The target is the very short patch repair endonuclease from the PVC group.

Target sequence: MVDRITPEQRSRIMSRIRGRDTTPEILVRQRIFAAGWRFRVCDKRFLGKPDIVVPKARTIIDVRGCFWHRHGCADSTMPRSNVKFWMEKWSKNVKRDRRNEKSWQDAGWNIITVWGCALDGLKRERTLLRICECLNAWAEETADGTKRIRPHRLTLPRLP

Starting minibinder: DPDSAEFDEFVREQFDQYIRKFTEENGVTFSDEDKERLRAVFRKAMRRGNFSGLLELLAELLSQ

Computed backbone of the complex, before any changes:
């Protein structure tokens, strides 16, 4: 039994559960673990404590909720009130995300950004398969000593 | 191997992190009994790659 929450708090939590904002990173972690990958989660040695760090592929996977990080999909709707507050909060999130990504790329890490909407419904399997394909290819590059001037960058879903 | 000691340790670590994050972000606490129910469902979800049962149990516990 969940203790000491108000009806309003309960309603907000229930909305997040229905929106699937509570499981996107675990979906990715489960799939890549099942595929045989080992990784660190929320690794504090990296700026921003990225969700998933896969050293064998020299890859960081950053899983983002569409509402909190806002990238323009149907799931990132504007709230009806306090618009200025929310726009400032989202602007800070975008700046933080860019700073973190630059830090990781400058250190030579490949980056996969996975938006929550890429894990919805029929898209989920394609997204998870694509992640595993990239990890396989990039681990082969790392193992044979292949060096790139710029690390790989992938965003899922691909934006128009 | 979904029944290996390695899988068991992975699931334990992921569950502990998931519940800590969920409770801290939402300002909720779960009884030990409810945590054990959540752990069992979480293990099934991690084995099968299907998290709908976890979300349903969370919704049930929060509606009480």
């Amino acid at each position: 039994m969940v203790d000491r929450i108000t009806p309003e708090q309960r309603s907000r939590i229930m909305s997040r559960i229905r929106g699937r904002d509570t499981t996107p990173e675990i979906l990715v972690r489960q799939r890549i673990f099942a595929a045989g990958w080992r990784f660190r989660v929320c690794d504090k040695r990296f700026l921003g404590k990225p969700d998933i760090v896969v050293p064998k592929a020299r890859t960081i996977i950053d899983v983002r909720g569409c509402f909190w990080h806002r990238h323009g999909c149907a799931d990132s709707t504007m709230p009806r009130s306090n618009v200025k507050f929310w726009m400032e909060k989202w602007s800070k999130n975008v700046k933080r995300d860019r700073r973190n990504e630059k830090s990781w790329q400058d250190a030579g890490w490949n980056i996969i950004t996975v938006w929550g909407c890429a894990l919805d419904g029929l898209k989920r399997e394609r997204t998870l398969l694509r992640i595993c394909e990239c990890l396989n290819a990039w681990a082969e590059e790392t193992a044979d000593g292949t060096k790139r001037i710029r690390p790989h960058r992938l965003t899922l879903p691909r934006l128009p | 191997d979904p029944d290996s000691a390695e899988f068991d340790e992975f699931v334990r670590e992921q569950f502990d992190q998931y519940i800590r994050k969920f409770t801290e972000e939402n300002g909720v606490t779960f009884s030990d009994e409810d945590k054990e129910r959540l752990r069992a469902v979480f293990r099934k979800a991690m084995r099968r790659g299907n998290f709908s049962g976890l979300l349903e149990l969370l919704a049930e516990l929060l509606s009480q």

Every structure and every effect on binding here is computed rather than measured, reflecting how a prediction model judges the interface.

## K21R+T29S+M46L

What does K21R+T29S+M46L do to the starting binder? The modelled interaction gets far weaker, so the start remains the current lead. Originally, K21 in helix 1 forms a salt bridge with target E25, loop residue T29 grazes the target's N-terminus, and M46 in helix 2 rests against target Q30. The mutant cannot be placed reliably, and no single mutation can be blamed.

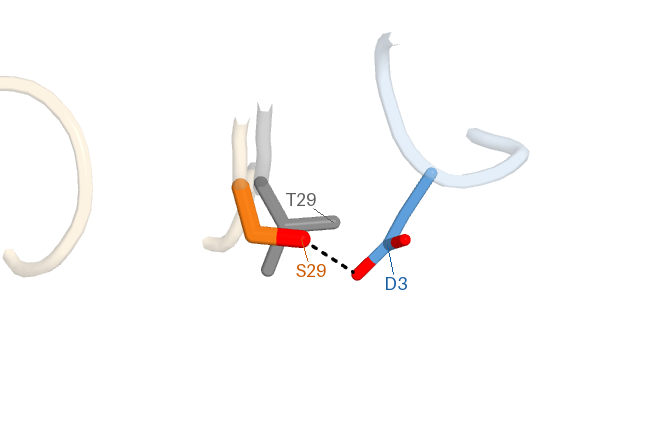
T29S near target D3, with the old side chain gray, the new one orange and target residues blue. Throughout, dashed lines are the polar contacts of just the one model drawn; some don't hold up in repeat predictions, and the text doesn't count them.

## F7W

How does F7W fare in helix 1? It is predicted to improve binding and becomes the current lead. Phenylalanine only brushes target F33, whereas tryptophan packs against it, probably because the larger ring spans the gap. Elsewhere, binder Y18 gains a hydrogen bond to target T22, and binder F51 loses contact with target Q30.

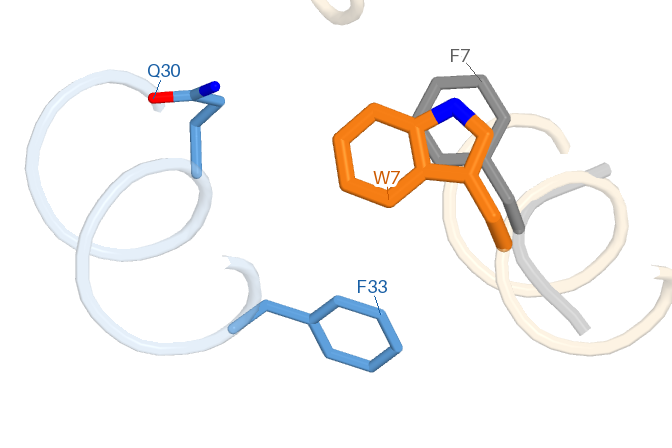
F7W beside target Q30 and F33.

## E6L

What about E6L, one position away? It is predicted to be very damaging, and E6 stays. The glutamate lies against target F33 and forms a salt bridge with target R38. Leucine cannot pair with that charge, which may explain why no convincing complex emerges.

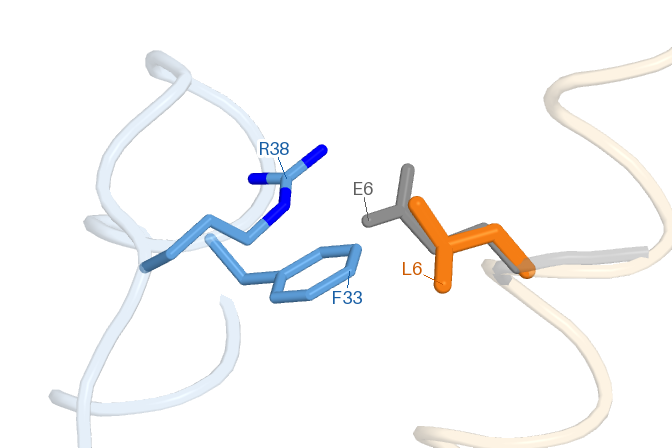
E6L laid onto the earlier design's pose, near target F33 and R38.

## Q14E+Q17R+S63N

Does Q14E+Q17R+S63N change the picture? This mutant outperforms the current lead in silico, and all three mutations carry forward. In helix 1, position 14 trades a hydrogen bond to target R29 for a salt bridge and packing. Binder R17 now leans on target V41, though it brings a like charge near R29. In helix 3, N63 skims target R10 and M14, where serine had no lasting contact. The salt bridge is a plausible contributor, but it is not tested alone.

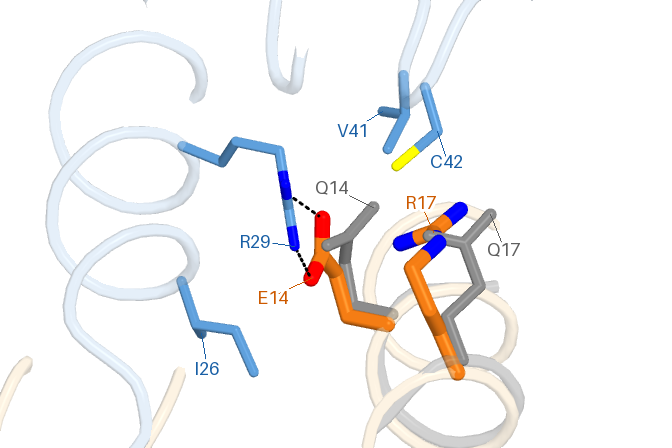
Q14E+Q17R among target I26, R29, V41 and C42.

## W7F+G49Q+A59M

What follows from W7F+G49Q+A59M? Predicted binding falls sharply, and the set is dropped. In the current lead, W7 meets target F33, loop residue G49 lightly touches target L27 and Q30, and A59 in helix 3 sits against target M14. Undoing the tryptophan probably costs something, and methionine may crowd M14, but there is no dependable mutant structure to check.

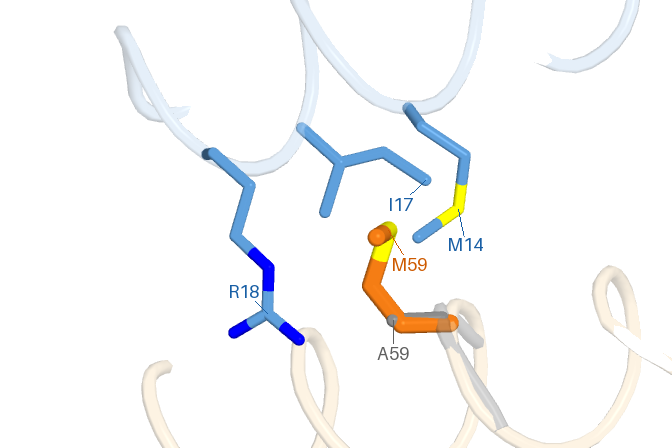
A59M overlaid on the earlier design's pose, with target M14, I17 and R18.

## E6L in a new background

Does E6L behave differently in the updated binder? Again it is predicted to impair binding severely, and it is discarded. Here E6 packs against target F33 and R38 while pairing with the arginine's charge. The mutant's placement is again uncertain, suggesting that hydrophobic bulk cannot replace that pairing.

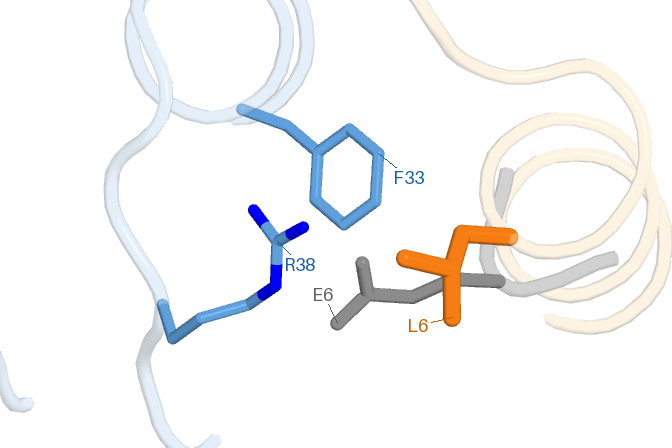
E6L beside target F33 and R38.

## M46L

What does M46L do by itself? It underperforms badly in silico, so methionine stays. Both residues pack against target Q30 and make a backbone hydrogen bond to it, and binder G49 even gains a backbone hydrogen bond to target R124. These contacts do not explain the loss.

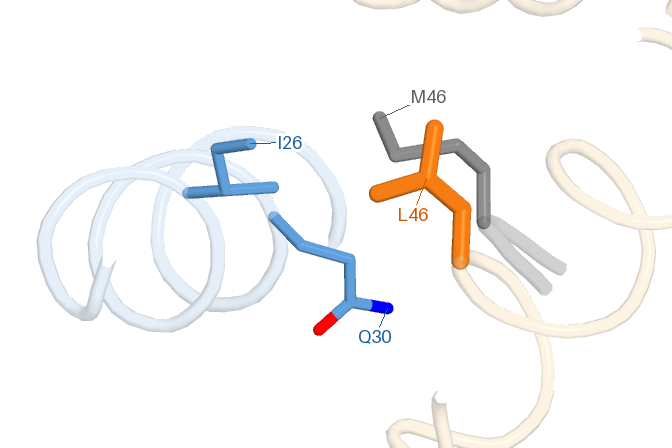
M46L next to target I26 and Q30.

## Y18F

What happens when Y18F removes a hydroxyl from helix 1? The modelled interaction gets stronger, making this the current lead. The ring keeps its contact with target I26 and adds target T22. Tyrosine's earlier hydrogen bond to T22 had already gone, so a purely nonpolar ring may suit this patch better.

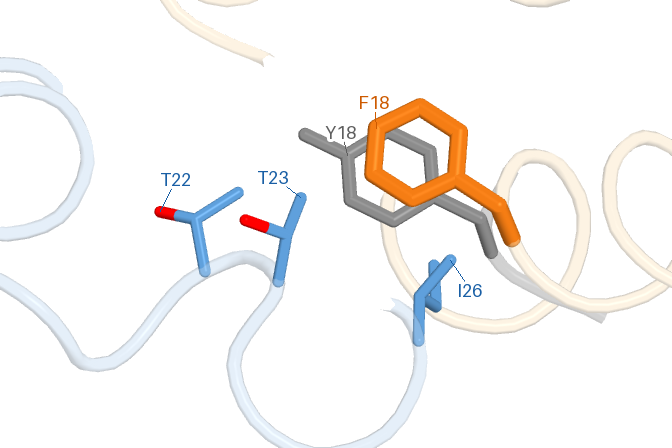
Y18F with target T22, T23 and I26.

## W7F+F18Y+A59M

How does W7F+F18Y+A59M compare? It is predicted to be highly damaging and is set aside. The outgoing residues cover target F33, T22, I26 and M14, and the mutant has no reliable fit. Because two favorable mutations are reversed at once, the effect of A59M stays unresolved.

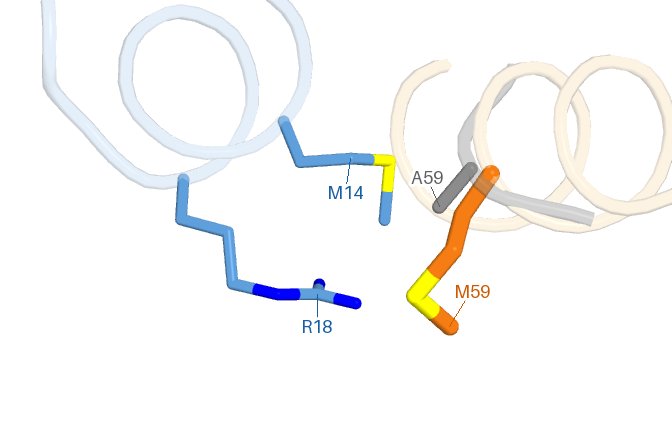
A59M laid onto the earlier design's pose, near target M14 and R18.

## E14D+F51K+L58M

Where does E14D+F51K+L58M take the design? Modelled binding becomes much weaker, and none of the three is kept. The mutant's position is uncertain, but shorter aspartate may struggle to reach target R29 as E14 does. In helix 3, lysine puts a charge where F51 covers target T23, I26 and L27, a largely nonpolar patch. Binder L58 only grazes target I17 and T22, making it a less obvious suspect.

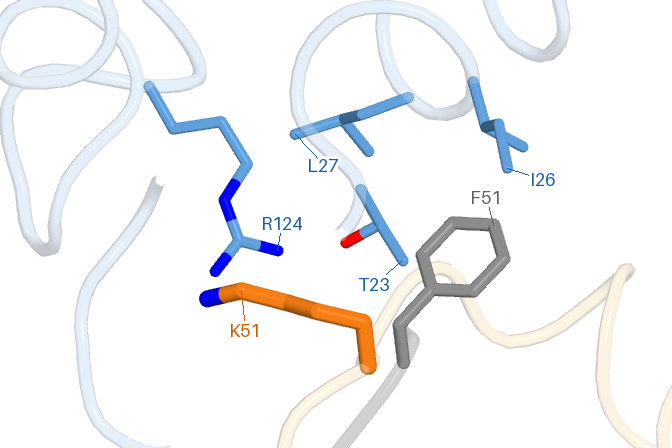
F51K overlaid on the earlier design's pose, with target T23, I26, L27 and R124.

## M46L alongside F18

Is M46L any different with binder F18 in place? It is still predicted to impair binding heavily and is rejected. Methionine holds its usual contacts with target Q30, while this time the mutant finds no clear placement. Perhaps branched leucine fits less readily than flexible methionine.

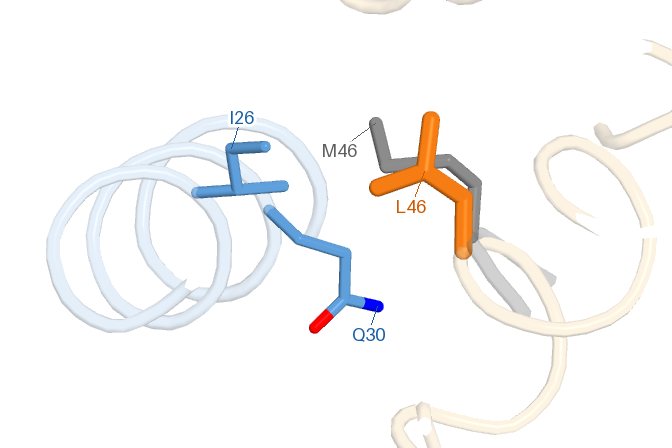
M46L near target I26 and Q30.

## E25K

What does reversing a charge in helix 1 with E25K do? The modelled interaction gets weaker, so the glutamate stays. Binder E25 forms a salt bridge with target R16. Lysine still packs against that arginine, but likely replaces attraction with repulsion.

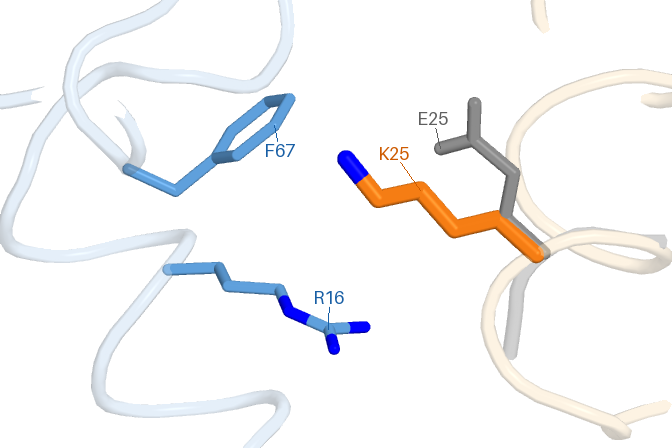
E25K beside target R16 and F67.

## T29S+M46L+L62I

How does T29S+M46L+L62I perform? It falls far behind the current lead in silico and goes no further. Beforehand, T29 contacts target M1, M46 meets target Q30, and L62 in helix 3 lies on target I13 and M14. No trustworthy complex emerges, and M46L could account for the loss, given its showing alone.

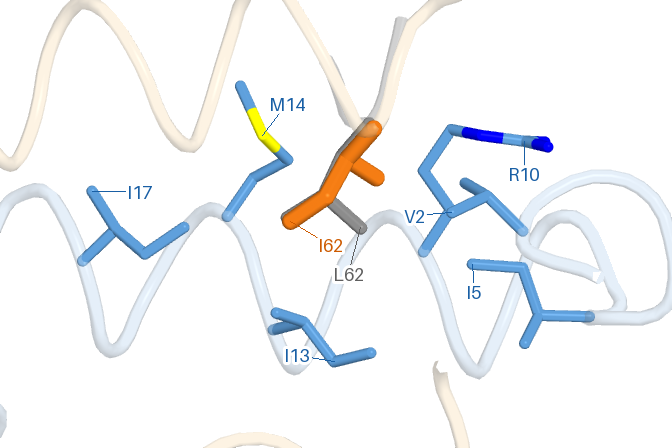
L62I laid onto the earlier design's pose, near target V2, R10, I13 and M14.

## S4D+F51L+L62I

And what about S4D+F51L+L62I? The combination is predicted to be advantageous and becomes the current lead. I62 retains the packing on target I13 and M14 and the backbone hydrogen bond to target R10, and adds target V2. L51 covers target T23, I26 and L27 as phenylalanine did, while position 4 in helix 1 makes no persistent contact either way. Binder W7 also picks up target Q30 and A34, and binder F18 shifts from target T22 to T23. The helices may settle more snugly, but no one mutation can take the credit.

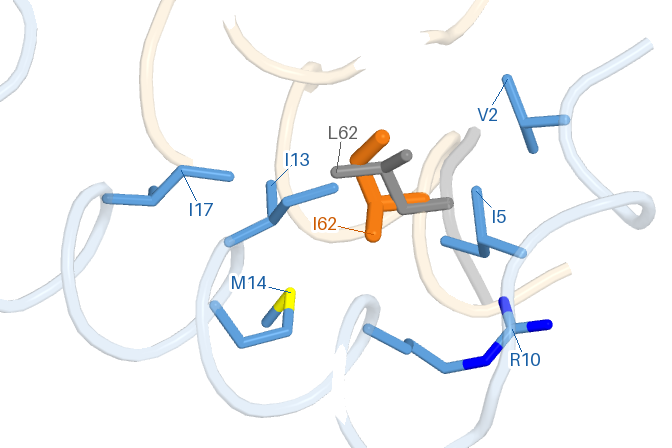
L62I among target V2, I5, R10, I13, M14 and I17.

## L55M

Does L55M matter in helix 3? It is predicted to be tolerated, with essentially no change, and the current lead keeps leucine. Both side chains rest on target I17, suggesting that either hydrophobic shape serves, although binder L51 loses touch with target T23.

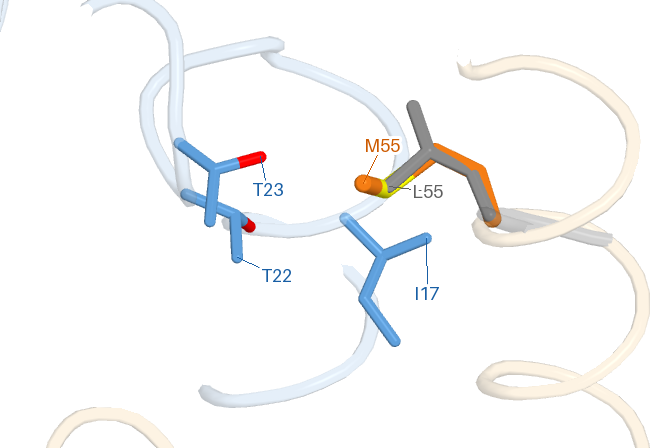
L55M with target I17, T22 and T23.

## F18V+M46R+A59M

What comes of F18V+M46R+A59M? It underperforms by a wide margin in silico and is not adopted. Valine shrinks the side chain covering target T23 and I26, arginine brings charge to where M46 meets target I26 and Q30, and methionine adds bulk by target M14. Any of these could hurt, and without a reliable mutant structure the cause stays open.

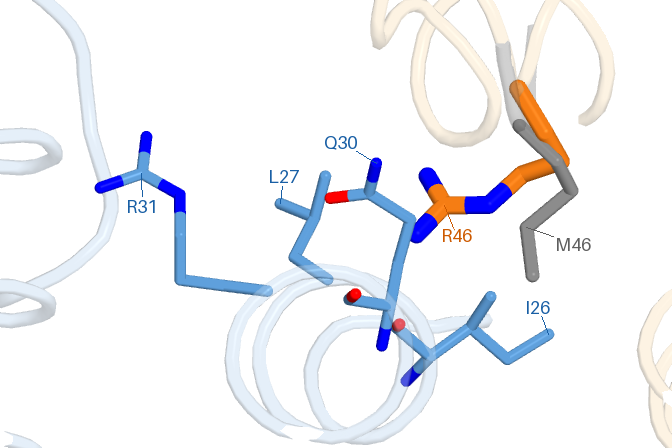
M46R overlaid on the earlier design's pose, with target I26, L27, Q30 and R31.

## What this target wants

The best design carries S4D+F7W+Q14E+Q17R+Y18F+F51L+L62I+S63N. It far outperforms the start in silico, and its interface is predicted with confidence.

Final sequence: DPDDAEWDEFVREEFDRFIRKFTEENGVTFSDEDKERLRAVFRKAMRRGNLSGLLELLAELINQ

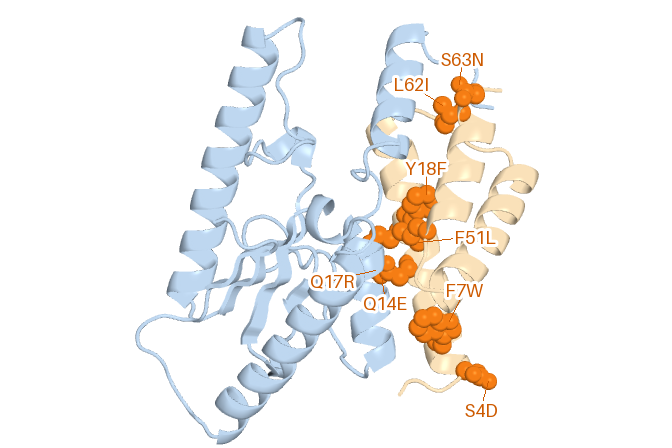
The final complex, with the target pale blue, the binder pale orange and side chains that differ from the start as orange spheres.

The predictions favor complementary charges along helix 1. Binder E6, E14 and E25 pair with target R38, R29 and R16, respectively, and binder K21 pairs with target E25. Single mutations support the glutamates at 6 and 25 most directly. The same helix benefits from aromatic rings: tryptophan at 7, joining binder F10 against target F33, and phenylalanine at 18 against target I26.

On the other helices, the models prefer methionine at 46 against target I26 and Q30, and accept leucine or phenylalanine at 51, leucine or methionine at 55, and isoleucine or leucine at 62. Those three helix 3 positions cover a hydrophobic stretch that includes target L27, I17, I13 and M14.

The predictions argue most clearly against E6L, M46L and E25K. A positive charge at 46 or 51, shorter side chains at 14 or 18, and methionine at 59 also look risky, though each appears only alongside other mutations.